# Refining a nanobody against a bacterial MIP18 family-like protein

The target was a bacterial MIP18 family-like domain-containing protein.

Target sequence: MTTEKQGAGSNPRVLDALRQVVDPELGINIVDLGLVYDSDVRDGLVHVRMTMTTPACPMEELLMEMVHSAILRELPEARSVDVDLVWDPAWNPEMMSPAAKAQLGRT

Starting nanobody, numbered sequentially along the chain: QVQLVESGGGLVQAGGSLRLSCAASGFTGIIIASAWYRQAPGKQRELVAAIDSIGNTFYADFVKGRFTISRGNAKNTVYLQMNSLSVEDTAVYYCATEAKDEYGEHGRYWGQGTQVTVSS

Modelled complex:
Amino acid sequence: MTTEKQGAGSNPRVLDALRQVVDPELGINIVDLGLVYDSDVRDGLVHVRMTMTTPACPMEELLMEMVHSAILRELPEARSVDVDLVWDPAWNPEMMSPAAKAQLGRT
Amino acid sequence: QVQLVESGGGLVQAGGSLRLSCAASGFTGIIIASAWYRQAPGKQRELVAAIDSIGNTFYADFVKGRFTISRGNAKNTVYLQMNSLSVEDTAVYYCATEAKDEYGEHGRYWGQGTQVTVSS
């Protein structure tokens, strides 16, 4: 039916773990950059949907590996971690938190 | 020609320490990040530690507290200080570097690896 506006399962512990992951080019954590679209935990199964600032980013593999490791560090009870890289919706700078925008000189 | 050369591996007793080095040459642009990976026989390669160009560090969950990644003064050398080693740390250790050339083109470069063997 319709829509969709939700979908946004957010798990605070997963988000806290992901705030430890810093984009090496921008120097801002991936949560504040608006790169994390969903974070969900069910029965020890962790699922994250995230994106990159650009599809041609060569740091994609490093960031995905950092995300996986950060989740296991914060949630050692997790039985599996599945991190999906998605491109829809495409990321844009307005997805950044106010703190990240201020850090990059945007308002 | 970009080259990464690892050194410092070898045989060490459990509880011992090793310091790995990765020297990069042939870069004409900017190093964005450097990382250490490891691969044990029959296992997938896994991230150990990473450091970005302004010094932020990241460590895998199995490493916290035992290893330290750092960058040399010239910034073309990256180190991994490994303390309190155990047999589970036995692997080939690889360095990788993410770099951007003067035209903004990104590349990821790998070394050939250095063996670390921890005996009990």

Every structure and outcome here reflects a computed prediction of the interface, and none was measured in a laboratory.

## Step 1: N56P and K100T

Together, N56P in the binder's CDR2 and K100T in its CDR3 scored below the starting design, which remained the reference. N56 had only grazed target V22, while K100 had formed a salt bridge with target E25. The variant had no reliable pose. Either the lost charge or proline's constraint on the backbone could have been responsible.

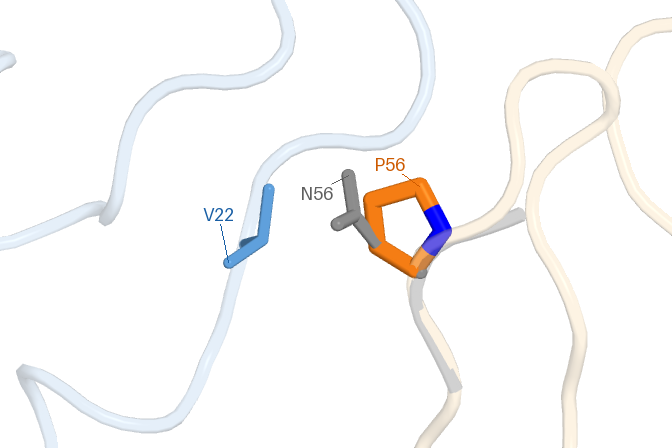
N56P laid onto the reference pose, with the old side chain in gray, the new one in orange and target V22 in blue. These views use one predicted model apiece and draw its polar contacts as dashes; only those that persist from model to model count as bonds in the text.

## Step 2: F58L and H106F

Pairing F58L in CDR2 with H106F in CDR3 also scored below the reference. F58 had rested on the target's helical M66, S69 and A70, and H106 had touched target P58 and hydrogen-bonded to E25. Leucine offers less surface, and phenylalanine cannot make that bond, but no dependable pose emerged and the two effects could not be separated.

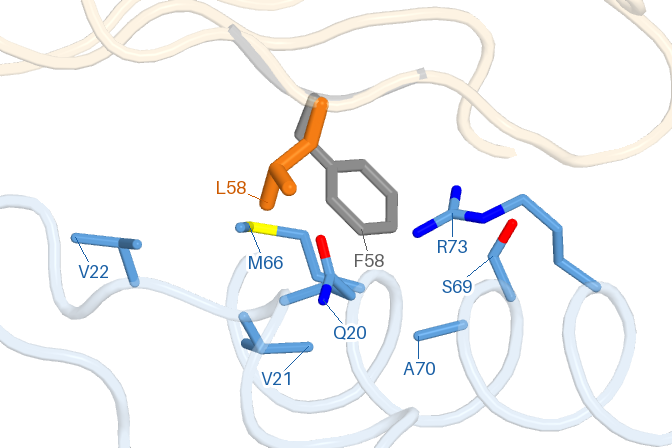
F58L overlaid on the reference pose near target M66, S69 and A70.

## Step 3: D52R

The CDR2 change D52R scored below the reference. Aspartate had lain against P24 in a target loop, whereas the arginine variant could not be placed with confidence. A long, charged side chain may have been too bulky beside the proline ring.

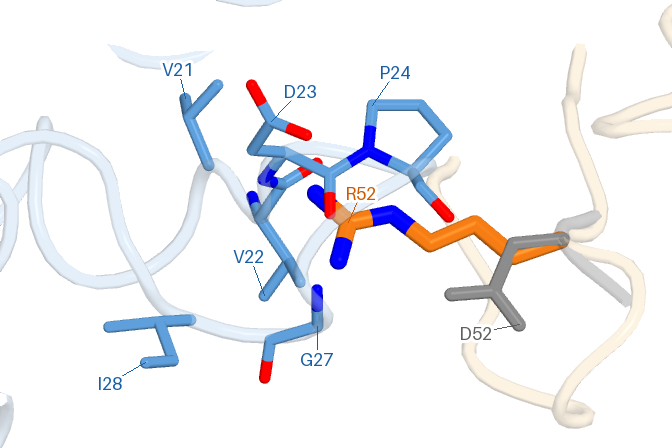
D52R superimposed on the reference pose beside target V22, D23 and P24.

## Step 4: A35E

With A35E in CDR1, the design scored below the reference. Alanine had made marginal contact with target L62. The new pose was uncertain, but glutamate would plausibly have pushed a charge against this hydrophobic residue, where shedding water would be costly.

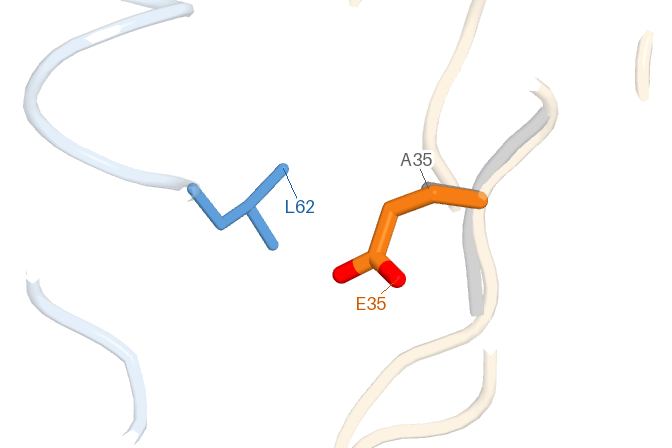
A35E laid onto the reference pose next to target L62.

## Step 5: F58M

F58M in CDR2 scored below the reference. Phenylalanine had covered target M66, S69 and A70, and methionine gave no trustworthy pose. Both side chains are hydrophobic, so this stretch of helix may have preferred a broad, rigid ring to a flexible chain.

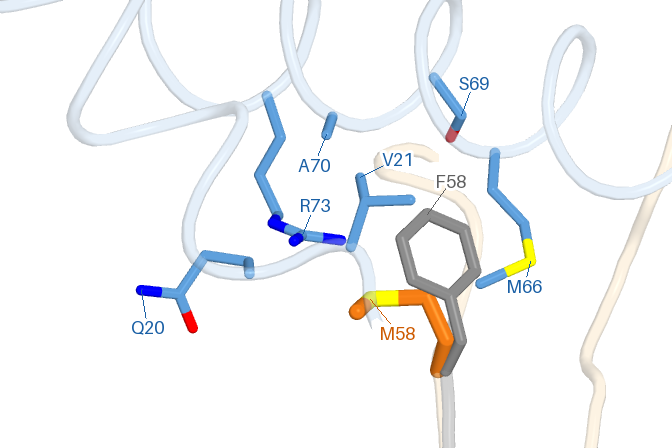
F58M overlaid on the reference pose by target M66, S69 and A70.

## Step 6: K100F

The CDR3 variant K100F scored below the reference. It gave up the lysine that had paired with target E25, and its placement was unresolved. As in step 1, the result suggested that a positive charge was useful near this acidic loop residue.

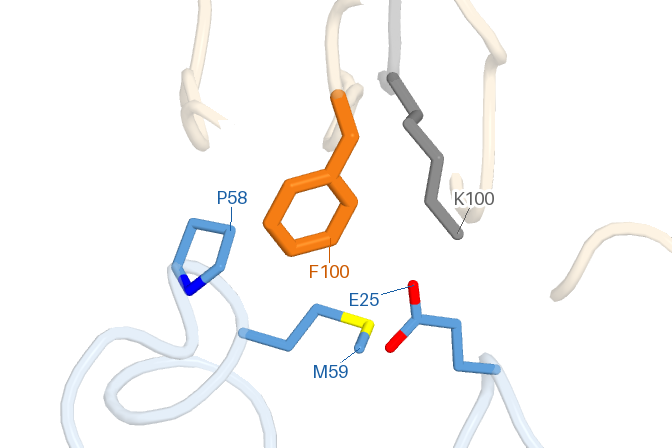
K100F superimposed on the reference pose with target E25, P58 and M59.

## Step 7: A50V and D52S

Two CDR2 changes, A50V and D52S, scored far above the reference and were carried forward. Alanine had scarcely reached target L62, but valine packed against both L62 and M66. Serine kept aspartate's contact with target P24, while binder D61 lost a backbone hydrogen bond to target S69.

Valine may have filled a hydrophobic gap, and serine may have spared the cost of burying a charge against proline. Neither was tried alone, so the credit belonged to the pair.

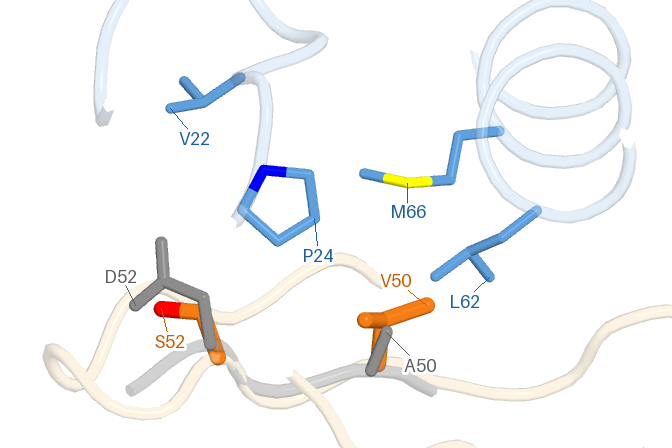
A50V and D52S with target V22, P24, L62 and M66.

## Step 8: V50L

Against the new reference, V50L in CDR2 scored below. Leucine still met target L62 but lost valine's contact with M66, although binder I32 gained contact with target M59. Valine's compact shape, branched close to the backbone, apparently fitted this space better.

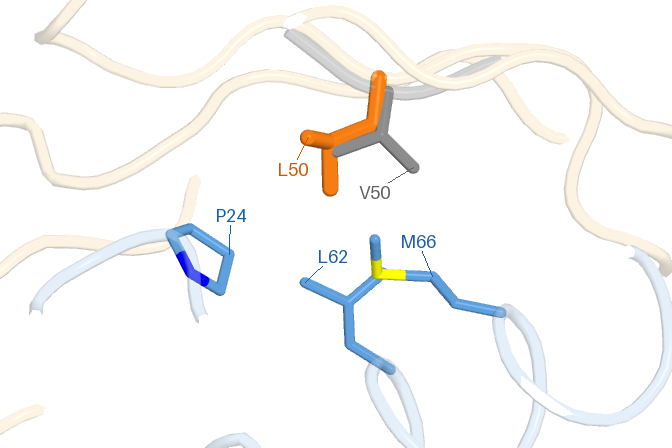
V50L beside target P24, L62 and M66.

## Step 9: R108Y

R108Y in CDR3 scored far below the reference. Arginine had formed salt bridges with E61 and E65 on the target's helical surface, and the tyrosine variant had no convincing pose. A neutral ring probably could not replace that attraction between opposite charges.

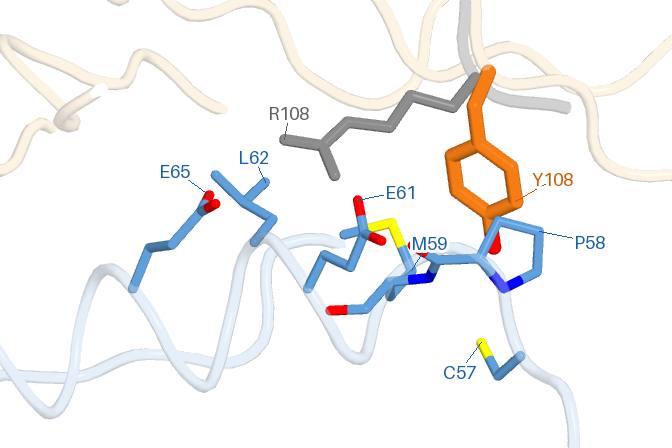
R108Y laid onto the reference pose near target P58, E61 and E65.

## Step 10: N56L

The design carrying N56L in CDR2 scored far below the reference. Asparagine had only brushed target V22, and the variant could not be reliably positioned. So slight a contact did not explain so large a drop.

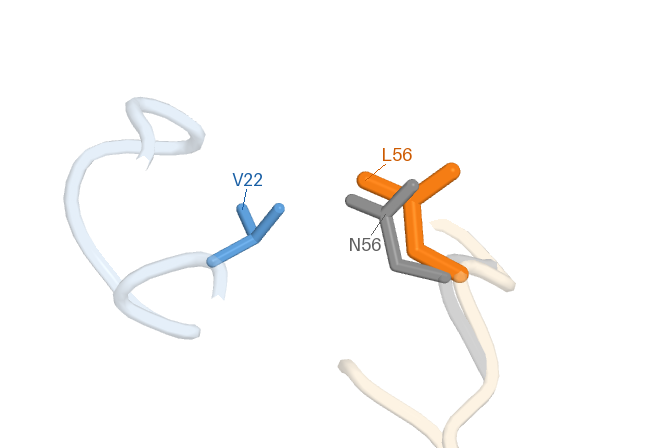
N56L overlaid on the reference pose beside target V22.

## Step 11: R108M

With R108M in CDR3, the design scored far below the reference. Methionine is long and flexible, but cannot reproduce arginine's salt bridges to target E61 and E65, and the pose was again uncertain. Two different neutral replacements now pointed to charge as the likely requirement.

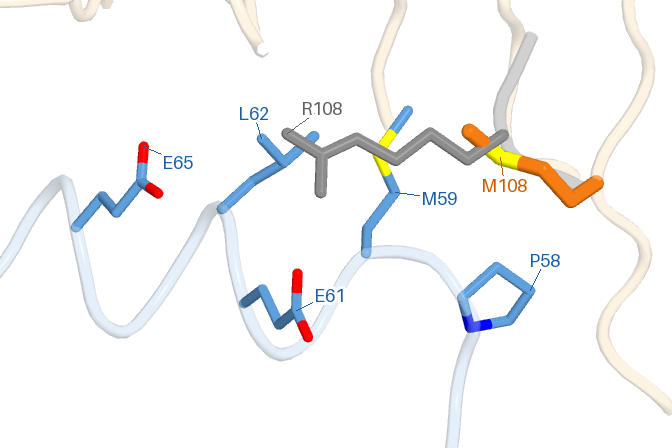
R108M with target P58, E61 and E65.

## Step 12: H106Y

H106Y in CDR3 scored above the reference and was kept. Tyrosine preserved histidine's hydrogen bond to target E25 and its contact with P58, and added packing against E25, A56 and M59. Binder I32 also picked up target M59.

The larger ring probably covered more surface while its hydroxyl supplied a polar partner. The phenylalanine of step 2 lacked that hydroxyl, though the accompanying change clouded the comparison.

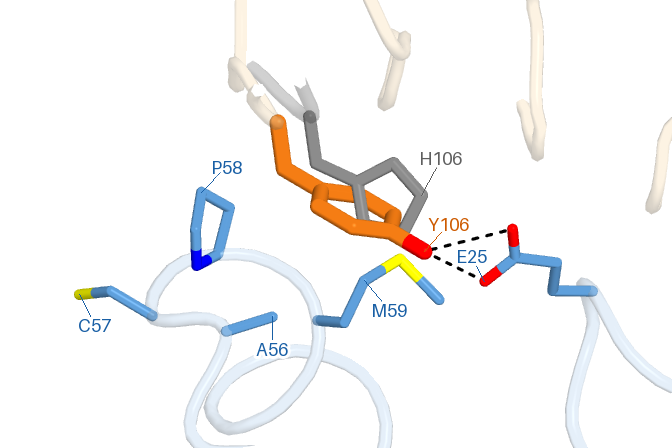
H106Y among target E25, A56, P58 and M59.

## Step 13: I32L

The CDR1 change I32L scored below the updated reference. Isoleucine had spanned the target's loop residues P24 and E25 and its helical M59, whereas leucine retained only M59. Since the two are isomers, the position of the branch seemed to determine whether the loop was reached.

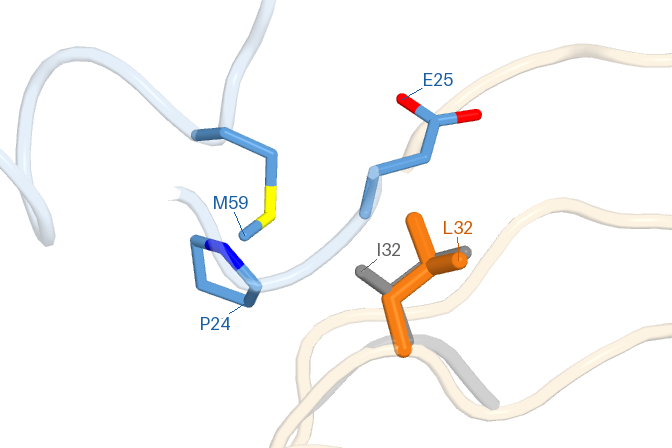
I32L with target P24, E25 and M59.

## Step 14: A33N and V50R

Combining A33N in CDR1 with V50R in CDR2 scored far below the reference. A33 had sat against target P24, and V50 against target L62 and M66. No credible pose remained. Both changes brought larger, polar groups to nonpolar surfaces, and either could have caused the loss.

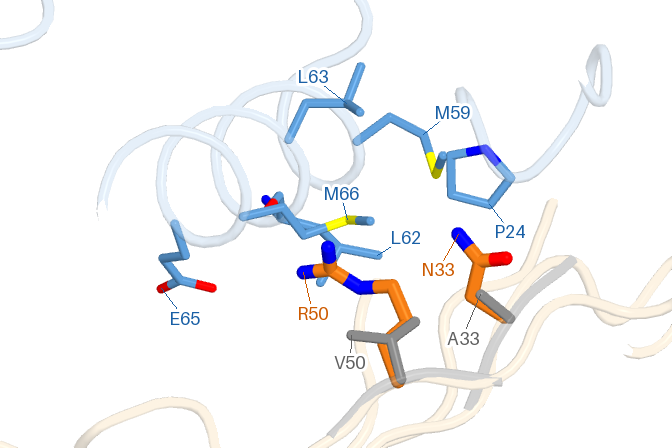
A33N and V50R superimposed on the reference pose near target P24, L62 and M66.

## Step 15: I32T and A33S

The CDR1 pair I32T and A33S scored far below the reference. Both original residues had touched target P24, with I32 also reaching E25 and M59. The variant's pose was unresolved. Adding hydroxyls to this largely nonpolar contact may have been unfavorable, though each change's share was unknown.

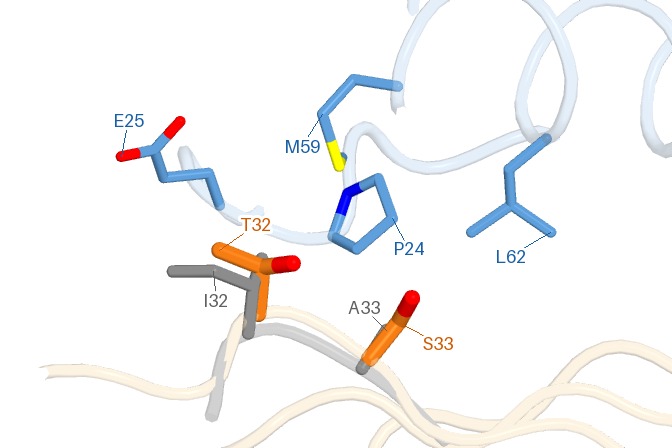
I32T and A33S laid onto the reference pose with target P24, E25 and M59.

## Step 16: E98Y

E98Y in CDR3 scored above the reference, and this variant became the new reference. Tyrosine contacted the same target residues as glutamate had: P58, M59 and L62. Elsewhere, binder D61 gained a hydrogen bond to target S69, and binder R108 lost its salt bridge to target E65. An aromatic ring probably suited the hydrophobic patch better than a carboxylate did.

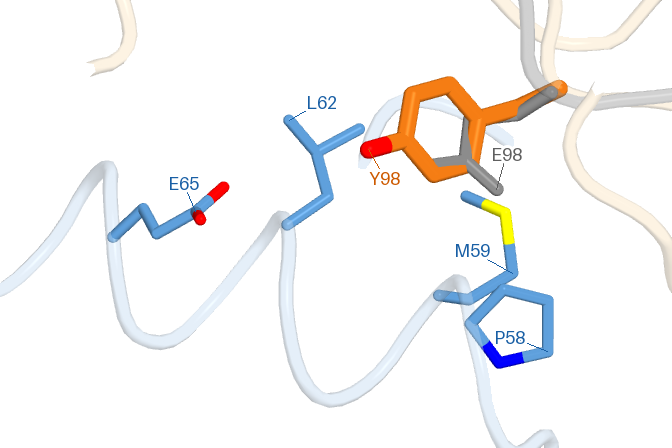
E98Y against target P58, M59, L62 and E65.

## Step 17: N56Y

N56Y in CDR2 scored about level with the reference and was not adopted. Asparagine by now packed against target V22. Tyrosine kept that contact and added hydrogen bonds to the target backbone at Q20 and V22. These brought no clear benefit, perhaps because they merely replaced bonds to water.

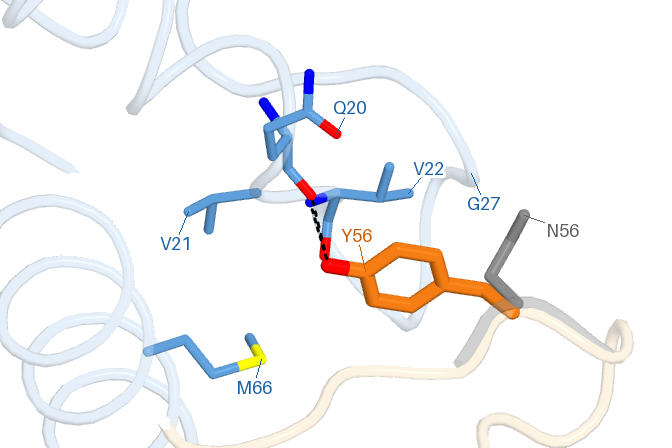
N56Y near target Q20, V21 and V22.

## Step 18: I54E

With I54E in CDR2, the design scored about the same as the reference, which was retained. Isoleucine had just skimmed target G27, and glutamate found no consistent partner, suggesting a peripheral position. Binder D61 lost its hydrogen bonds to target S69 at little apparent cost.

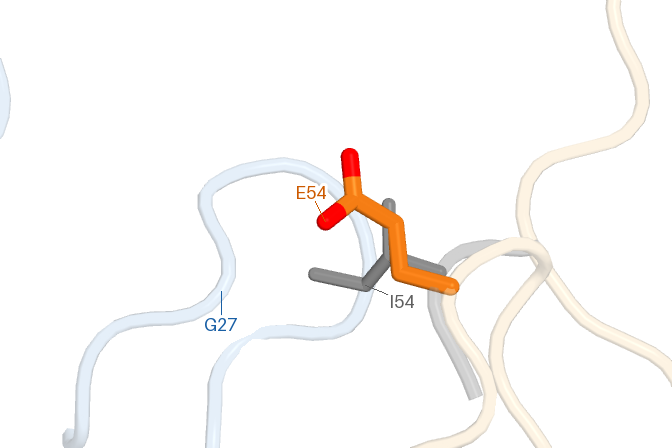
I54E beside target G27.

## Step 19: Y98G

The CDR3 change Y98G scored far below the reference. Tyrosine had covered target P58, M59 and L62, but glycine hardly reached M59. Binder R108 regained its salt bridge to target E65, while binder D61 lost a hydrogen bond to target S69. Removing the ring probably left the hydrophobic patch uncovered and may also have loosened CDR3.

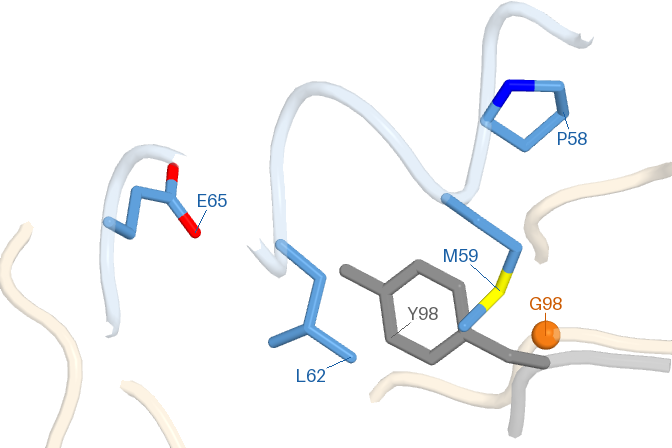
Y98G with target P58, M59, L62 and E65.

## The final design and what the target favors

The best design was the one from step 16, carrying A50V, D52S, E98Y and H106Y. It scored far above the starting nanobody, and its interface was predicted with confidence.

Final sequence: QVQLVESGGGLVQAGGSLRLSCAASGFTGIIIASAWYRQAPGKQRELVAVISSIGNTFYADFVKGRFTISRGNAKNTVYLQMNSLSVEDTAVYYCATYAKDEYGEYGRYWGQGTQVTVSS

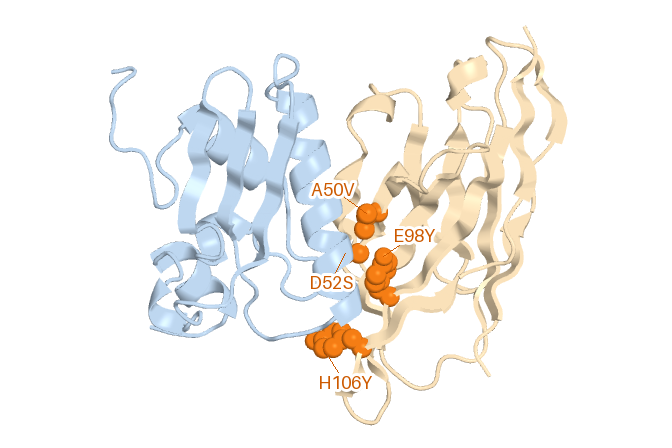
The whole final complex, with the target in pale blue, the binder in pale orange and side chains that differ from the start as orange spheres.

The predictions favored closely fitted nonpolar side chains over target P58, M59, L62 and M66. In the binder, that meant tyrosine at 98, valine at 50 and phenylalanine at 58. Near target P24, they favored isoleucine at binder position 32 and small residues at 33 and 52, although the evidence for alanine and serine there came mostly from paired changes.

Around this patch, the target's acidic residues favored complementary partners: binder K100 and the hydrogen-bonding ring of Y106 for target E25, and binder R108 for target E61. Binder Y37, L47, Y59 and D61 also lined the target's helical surface, but were never varied.

The predictions argued against removing the positive charges at binder positions 100 and 108, placing charged groups against the hydrophobic patch, or stripping away the rings at 58 and 98. Even leucine in place of I32 or V50 was unfavorable, suggesting that shape mattered alongside hydrophobicity. At the binder's edge, glutamate at 54 and tyrosine at 56 were tolerated without gain, whereas leucine at 56 was strongly disfavored.